# Nanobody mutations against a bacterial 2Fe-2S ferredoxin

Target, a bacterial 2Fe-2S ferredoxin: MSDAPEMAPYARHVFLCTGAYCDPLGKAKRLYHLLGQCLGELGEYDNPERVKRGLTPCLGVCYNGPLLVVYPEGIWYHSVDEALLWRIVEEHLRGGQPVEEYVFHRLCSREVCKEE

Starting nanobody, numbered sequentially along the chain: QVQLQESGGGLVQAGGSLRLSCAASERLSSIFLVGWFRQGPGKEREFAAAIYLYSGSTYYADSVKGRFTISRDNDKNTVYLQMNSLKPDDTAVYYCAAIDLLRGGRRDDPSDYDYWGQGTQVTVSS

Backbone model:
């Protein structure tokens, strides 16, 4: 038996930035709590489509925060507030359709992102 | 279990307006998403408009954007589709559909919708 932790299957991980520059008004902890409420059963441990959430220090981009990143898609949101958080949960996390007007970056592999 | 009842269809001249209503049997707060779909003669059912009932965010198919407006009245448990500047190509049976709050789904894919109304005919004469 390994000493490694065990983890149940899950679908996505959402990170909120708490860095001083991207969250100067200290909103990220409240948004983190609200995200848990918005997720409801989508956040439950035994759901194989579970969305995990986390707070994180500076993500290296500290403009127009709070920032929110969705993995594994690698989709980055800016200017996250309570209203946008609900839209992200409804449209992206439950509906598979990102809130495009607040997306500022999409992570992709080198192979997928090759020009031409 | 959500039951949906459409009303407001009919015959209208091109350039005219109609307002469709979709009355829900339960509070709108128990519904995730309401969409309007339409099916013209010999065509497949296509997305027209949707509203996410918590946030109030709205989306429209390109063919109706700027002419149609989806809205809701939580006190009446009703979602509306205001259709302006109607064209003969808008002639179709219009269906109201809903996704339950505890589910999710794509706004523009009819296969993701759990509950459907009976449909109401809209005919736009030239």
């Amino acid at each position: 038996m390994s000493d490694a932790p065990e983890m149940a299957p899950y679908a996505r991980h959402v990170f909120l930035c708490t860095g001083a520059y991207c969250d100067p008004l200290g909103k990220a902890k409240r948004l983190y709590h609200l995200l848990g409420q918005c997720l409801g059963e989508l956040g439950e441990y035994d759901n194989p489509e579970r969305v995990k959430r986390g707070l994180t220090p500076c993500l290296g981009v500290c403009y127009n925060g709070p920032l929110l990143v969705v993995y594994p898609e690698g989709i980055w949101y800016h200017s996250v507030d309570e209203a946008l958080l609900w839209r992200i949960v409804e449209e992206h996390l439950r509906g598979g359709q990102p809130v495009e007007e607040y997306v500022f970056h999409r992570l992709c592999s080198r192979e997928v992102c090759k020009e031409e | 279990q959500v039951q949906l009842q459409e009303s407001g269809g009919g015959l209208v001249q091109a350039g005219g307006s109609l307002r469709l209503s979709c009355a829900a049997s339960e509070r709108l707060s128990s519904i995730f998403l309401v969409g309007w779909f339409r099916q013209g003669p010999g065509k497949e059912r296509e997305f027209a408009a949707a509203i996410y009932l918590y946030s109030g965010s709205t989306y429209y198919a390109d063919s109706v954007k700027g002419r149609f407006t989806i809205s809701r009245d939580n006190d009446k448990n009703t979602v509306y589709l205001q259709m302006n500047s109607l064209k003969p190509d808008d002639t179709a049976v219009y269906y109201c559909a809903a996704i339950d709050l505890l589910r999710g789904g794509r706004r523009d894919d009819p296969s993701d919708y759990d509950y459907w109304g009976q449909g109401t005919q809209v005919t736009v004469s030239s």

All structures and outcomes here were computed, and none was tested by experiment.

## Y59F+G105S

After Y59F+G105S, predicted affinity was far lower than that of the starting design, and no reliable pose emerged. The binder's Tyr59, in CDR2, had hydrogen-bonded to Arg87 and Glu91 on a target helix and rested against Glu91. Phenylalanine keeps the ring but lacks the hydroxyl for those bonds. In CDR3, Gly105 had made a backbone-to-backbone hydrogen bond with the target's Arg94, and serine may have restricted the loop shape this required. Either mutation could have been responsible.

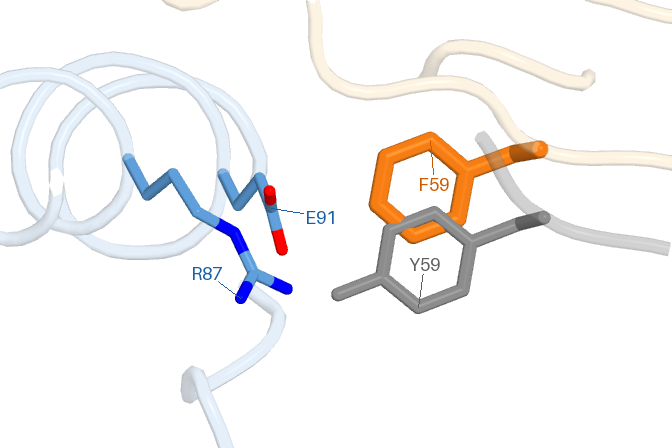
Y59F beside target Arg87 and Glu91, with the old side chain gray, the new one orange and target residues blue. Here and below, any dashes link polar atoms that lie close in one sampled model; some don't hold up in repeat predictions, and the text doesn't count them.

## S57E+Y59G

The S57E+Y59G mutant was predicted to bind far less tightly than the starting design and could not be placed with confidence. Both CDR2 residues had hydrogen-bonded to the target's Arg87 and Glu91. Glycine removed the side chain at 59, while glutamate at 57 brought a longer, negative group near Glu91. Together they probably dismantled this polar network.

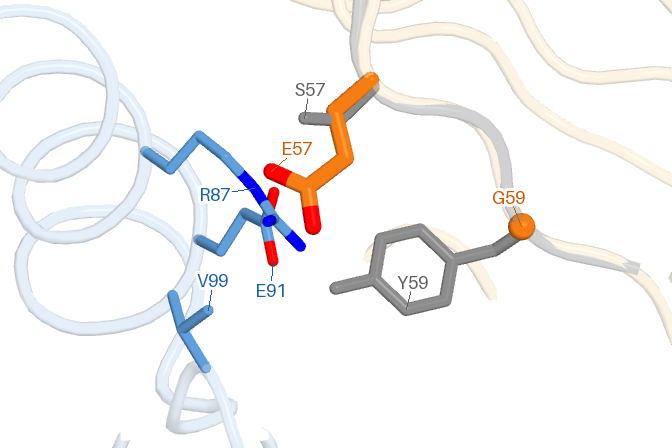
S57E+Y59G overlaid on the earlier pose, with target Arg87, Glu91 and Val99.

## F32L+G105R

Modelled with the target, F32L+G105R seemed a much weaker binder, with no dependable pose. Phe32 in CDR1 had lain against the target's Glu90 and Arg94, and leucine offers a smaller surface with no flat ring. Arginine at 105 put a bulky cation where glycine's backbone had met Arg94, itself positive. Both substitutions of Gly105 had now fared badly, although each came with another mutation.

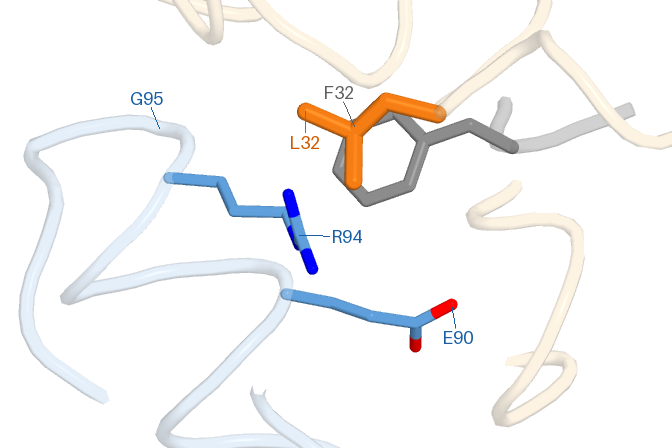
F32L with target Glu90, Arg94 and Gly95.

## L53I+D108G

Between the starting design and L53I+D108G, the predictions favored the starting design by a wide margin. The mutant's placement was uncertain. Leu53 in CDR2 had only grazed the target's Glu90, whereas Asp108 in CDR3 had hydrogen-bonded to Gln97 in a target loop. Losing that side chain was the more obvious liability, though the branching of isoleucine might also have disturbed CDR2.

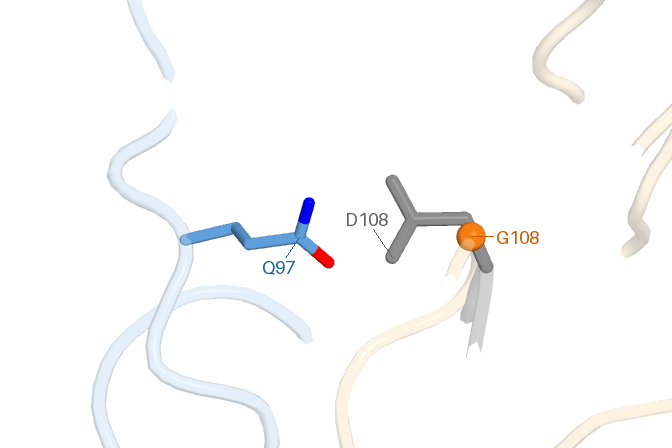
D108G next to target Gln97.

## S55T+L102R

Predicted affinity rose with S55T+L102R. In CDR2, Ser55 had hydrogen-bonded to the target's Glu90. Threonine kept that bond and also packed against Trp86, Arg87 and Glu90, suggesting that its extra methyl group filled space along the helix. In CDR3, Leu102 had contacted the target's Glu41, while the new arginine only brushed Arg94. The contacts pointed toward Thr55 as the source of the gain, but neither mutation was tried alone. Both were carried forward in the best design so far.

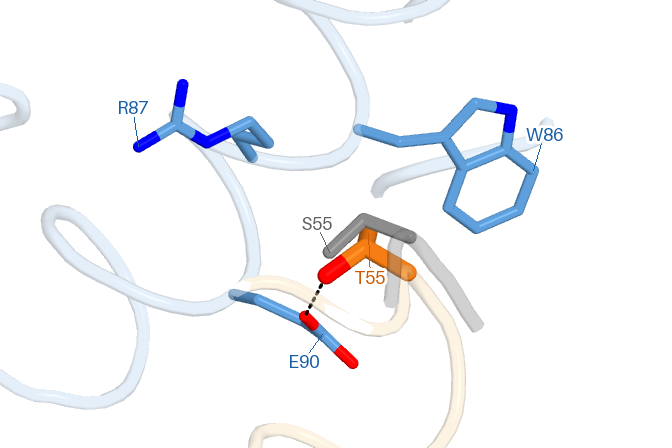
S55T with target Trp86, Arg87 and Glu90.

## I31T+L53Q

After I31T+L53Q, predicted affinity fell far below that of the best design so far, and no credible pose was found. Ile31 in CDR1 had made no consistent contact with the target, and Leu53 had only skimmed Glu90. Both mutations replaced a hydrophobic side chain with a polar one, but the contacts did not explain so large a loss.

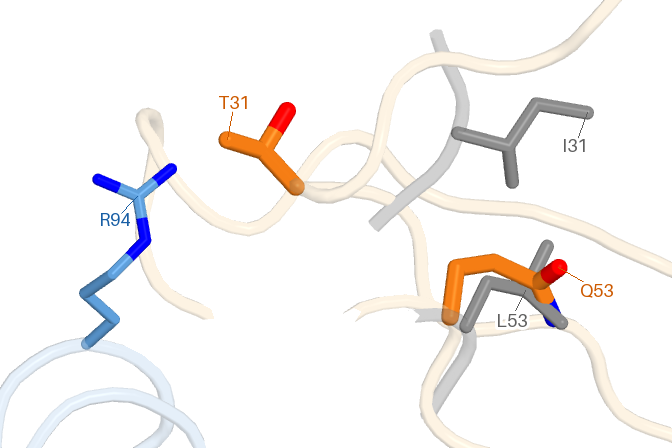
I31T+L53Q superimposed on the earlier pose, with target Arg94.

## Y52W+D108A

The Y52W+D108A mutant was expected to bind much less tightly than the best design so far, and its pose was unresolved. Tyr52 in CDR2 had packed against the target's Glu90 and Glu91, where the larger tryptophan may not have fitted. Alanine at 108, like glycine before it, could not supply a side-chain hydrogen bond to the target's Gln97.

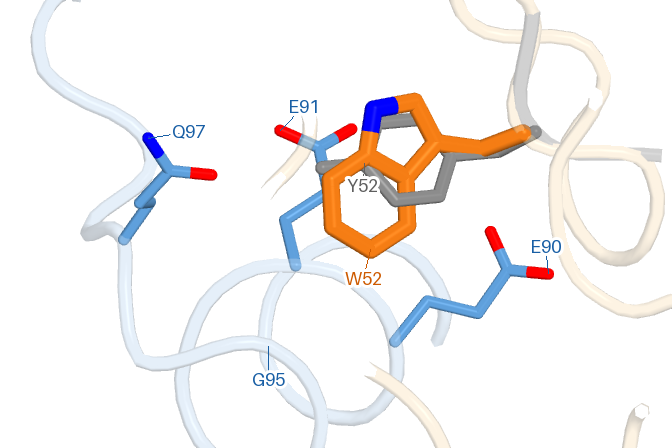
Y52W laid onto the earlier pose, with target Glu90, Glu91, Gly95 and Gln97.

## F32H+Y54F

In the modelled complex, F32H+Y54F appeared a far weaker binder and had no trustworthy placement. Histidine put a smaller, more polar ring where Phe32 had met the target's Glu90 and Arg94. Tyr54 in CDR2 had packed on the target's Trp86 and bonded to Glu90 through its backbone, both of which phenylalanine could in principle preserve. That cast some suspicion on F32H without isolating it.

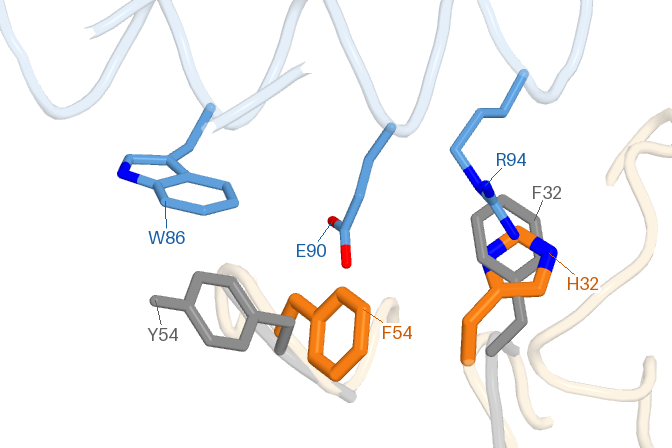
F32H+Y54F overlaid on the earlier pose, with target Trp86, Glu90 and Arg94.

## Y52N+S57W

Of the best design so far and Y52N+S57W, the former was by far the better predicted binder. The mutant yielded no convincing pose. Asparagine removed the ring that Tyr52 had laid across the target's Glu90 and Glu91. Tryptophan replaced the small Ser57, which had bonded to Arg87 and Glu91, and may have crowded the helix.

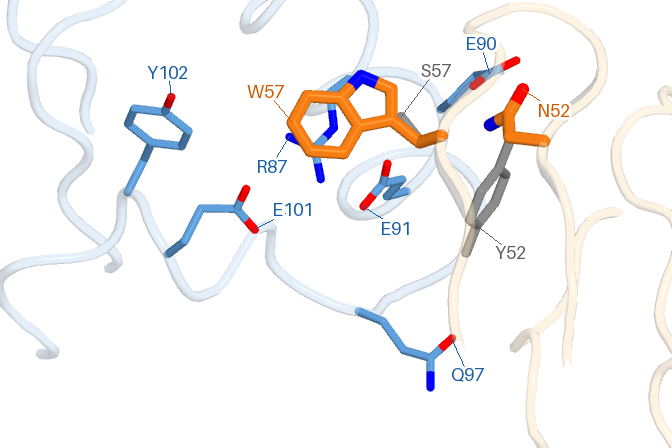
Y52N+S57W placed on the earlier pose, with target Arg87, Glu90, Glu91 and neighbouring residues.

## Y59F+G104S

The affinity of Y59F+G104S was predicted to be lower than that of the best design so far. Phe59 still rested on the target's Glu91 but lost tyrosine's hydrogen bonds to Arg87 and Glu91. In CDR3, Gly104 had scarcely reached the target's Arg94, whereas serine packed against it and bonded to Glu49 through both backbone and side chain.

The pose shifted. The binder's Leu101 and Arg102 gained contact with the target's Glu41, and Arg102 bonded to the backbone of Asp46. Meanwhile, CDR2 lost the packing of Tyr52 on Glu91 and Thr55 on Arg87, along with Tyr54's backbone bond to Glu90. The new CDR3 contacts apparently did not make up for the looser hold on the helix.

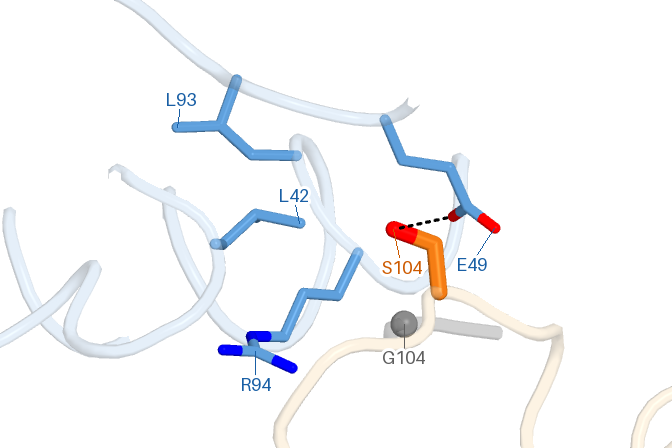
G104S, with the old binder laid onto the new pose, near target Leu42, Glu49, Leu93 and Arg94.

## Y54R+R107H

After Y54R+R107H, predicted affinity was about the same. Arg54 kept tyrosine's packing against the target's Trp86 and replaced the backbone bond to Glu90 with packing and a salt bridge. The neighbouring Thr55, however, lost its bond and packing with Glu90. In CDR3, His107 kept arginine's backbone bond and packing with the target's Gln97 and added another hydrogen bond. Gains and losses may have cancelled, and the mutant was not carried forward.

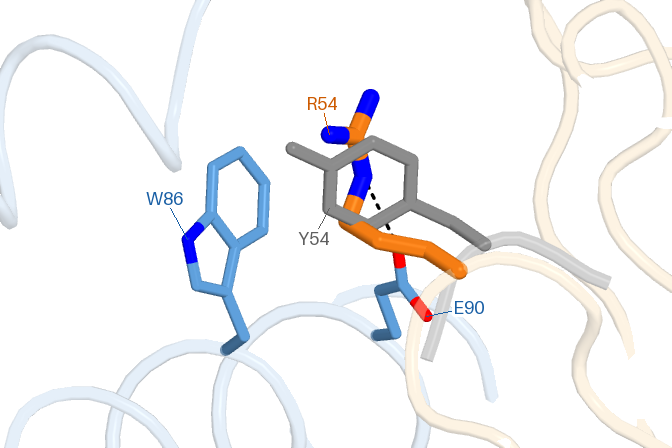
Y54R with target Trp86 and Glu90.

## L53Q+Y54R

The L53Q+Y54R mutant was predicted to bind more tightly and became the best design so far. Arg54 again lay against the target's Trp86 and Glu90 and formed a salt bridge with Glu90. Arginine suits such a site because its long stem can pack while its tip pairs with a carboxylate. Gln53 gave up leucine's marginal touch on Glu90, and Tyr52 and Thr55 also lost their contacts with that residue.

Y54R had been neutral alongside R107H, and L53Q had fared very badly alongside I31T. The gain therefore seemed to depend on the combination, in a way the contacts did not reveal.

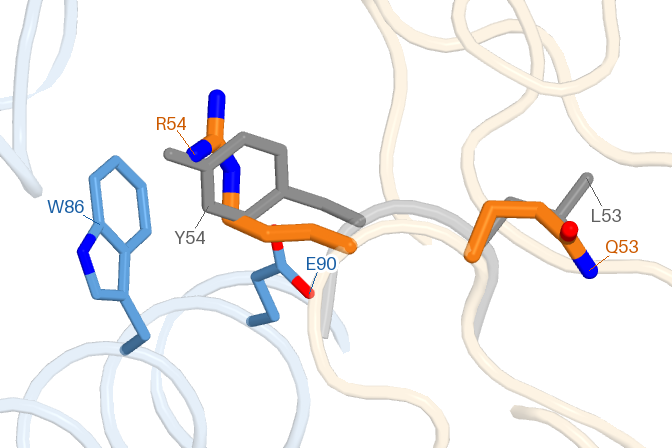
L53Q+Y54R with target Trp86 and Glu90.

## R102L+G104E

Modelled against the target, R102L+G104E looked a far weaker binder than the best design so far, with no settled pose. Both CDR3 positions had made only glancing contact with the target's Arg94. Leucine at 102 had been compatible with the starting pose, which made Glu104 the likelier problem. The pair also made the loop less positive, which may have been unfavorable near the target's Glu41 and Glu90.

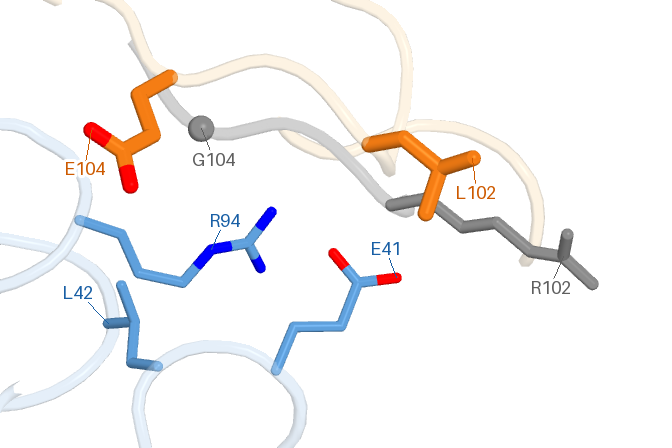
R102L+G104E with target Glu41, Leu42 and Arg94.

## S30I+I31T

Between the best design so far and S30I+I31T, the better predicted binder was the mutant, and both mutations were carried forward. Neither CDR1 position had made a lasting target contact before. Now Thr31 packed against the target's Leu42, and Ile30 lightly touched Glu41 and Glu90. The binder's Arg54 gained a second salt bridge, to Glu41, while Tyr52 and Leu101 packed on Glu90. Phe32 lost its contacts with Glu90 and Arg94.

The benefit may have come from a rearrangement that engaged the target's Glu41 and Leu42. Notably, this design held both I31T and L53Q, the pair that had scuttled an earlier mutant in the absence of Ile30 and Arg54.

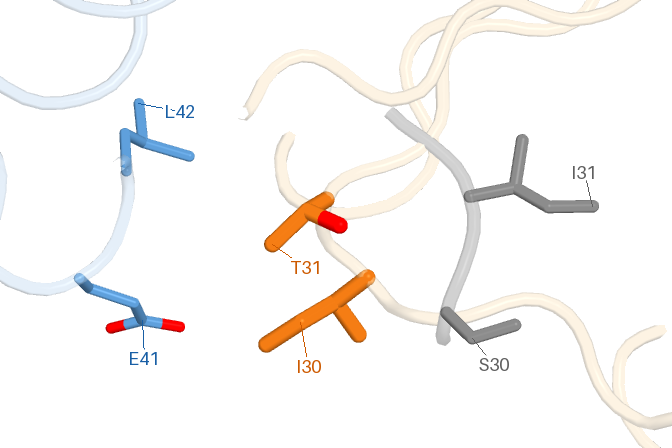
S30I+I31T, with the old binder superimposed on the new pose, beside target Glu41 and Leu42.

## D108N+D112S

The predicted affinity of D108N+D112S was about level with that of the best design so far, which was retained. Asn108 kept aspartate's hydrogen bond to the target's Gln97. Position 112, also in CDR3, made no regular target contact with either side chain, and the binder's Arg103 lost a backbone bond to the target's Arg94. Set beside the glycine and alanine mutants, this suggested that hydrogen bonding mattered more than charge at 108.

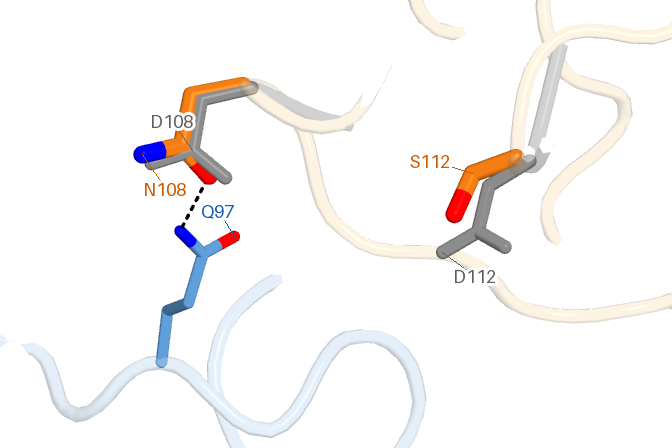
D108N+D112S with target Gln97.

## Y59T+R106Y

After Y59T+R106Y, predicted affinity dropped sharply, and the binder could not be reliably positioned. Threonine has a hydroxyl but is probably too short to reach the target's Arg87 and Glu91 as Tyr59 had. In CDR3, a rigid tyrosine ring replaced the flexible Arg106, which had packed on the target's Gln97. The two effects could not be separated.

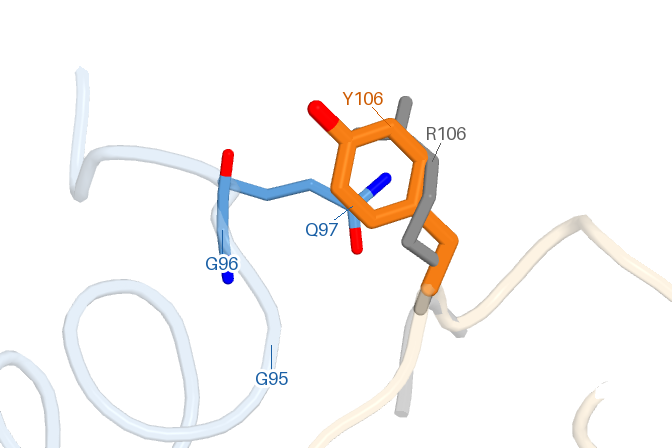
R106Y overlaid on the earlier pose, with target Gly95, Gly96 and Gln97.

## Y52F+T55S

The Y52F+T55S mutant was predicted to bind less tightly than the best design so far and was set aside. Phe52 preserved tyrosine's packing on the target's Glu90 and Glu91. Ser55 still touched Arg87 but lost threonine's contact with Trp86. At the target's Gln97, the binder's Arg107 gained a hydrogen bond while Arg106 lost its packing. The result fitted a useful role for the Thr55 methyl group, though losing the Tyr52 hydroxyl may also have mattered.

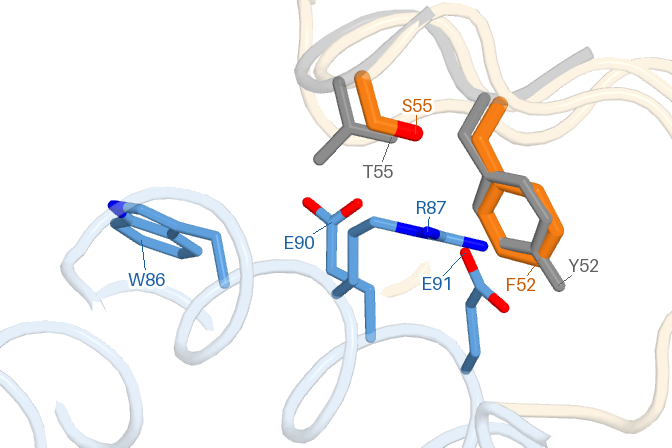
Y52F+T55S with target Trp86, Arg87, Glu90 and Glu91.

## The final design and what the target favors

The best design overall carried S30I+I31T+L53Q+Y54R+S55T+L102R. It had a confidently modelled interface and was predicted to bind far more tightly than the starting nanobody.

Final sequence: QVQLQESGGGLVQAGGSLRLSCAASERLSITFLVGWFRQGPGKEREFAAAIYQRTGSTYYADSVKGRFTISRDNDKNTVYLQMNSLKPDDTAVYYCAAIDLRRGGRRDDPSDYDYWGQGTQVTVSS

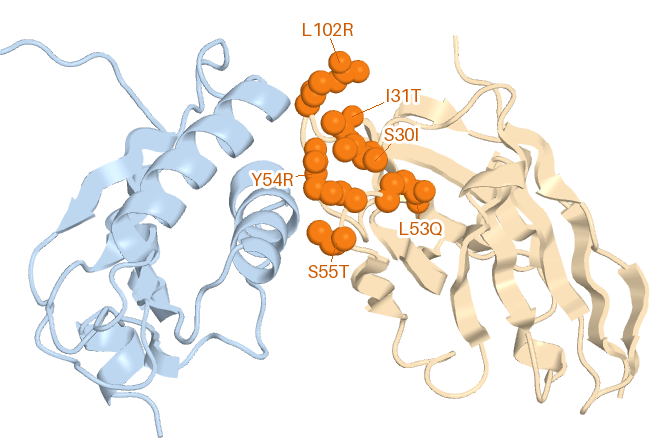
The final complex, with the target pale blue, the binder pale orange and side chains that differ from the start as orange spheres.

The predictions favored a close fit between CDR2 and the target helix bearing Trp86, Arg87, Glu90 and Glu91. Ser57 and Tyr59 supplied hydroxyls to Arg87 and Glu91, and Tyr52 supplied a ring against Glu90 and Glu91. Thr55 offered a small branched side chain for Trp86 and Arg87. Arg54, accompanied by Gln53, provided both packing on Trp86 and a positive charge for Glu41 and Glu90. In CDR1, Thr31 paired with Ile30 extended the interface to the target's Leu42.

CDR3 relied heavily on its backbone. Leu101, Arg102, Arg103 and Gly105 all made backbone bonds to the target's Arg94, while the first two also packed on Glu90 and Leu42, respectively. The target's Gln97 was held by Arg106, Arg107 and Asp108, with histidine apparently tolerated at 107 and asparagine at 108.

The predictions disfavored mutants that replaced Tyr52 or Tyr59, enlarged Ser57, added a side chain at Gly104 or Gly105, or removed the polar group at 108. Replacing Phe32 also went badly, although its target contacts were absent from the final design. Because every mutant carried two mutations, these preferences remain inferences, and positions 31, 53 and 54 showed how much a predicted outcome could depend on the accompanying residues.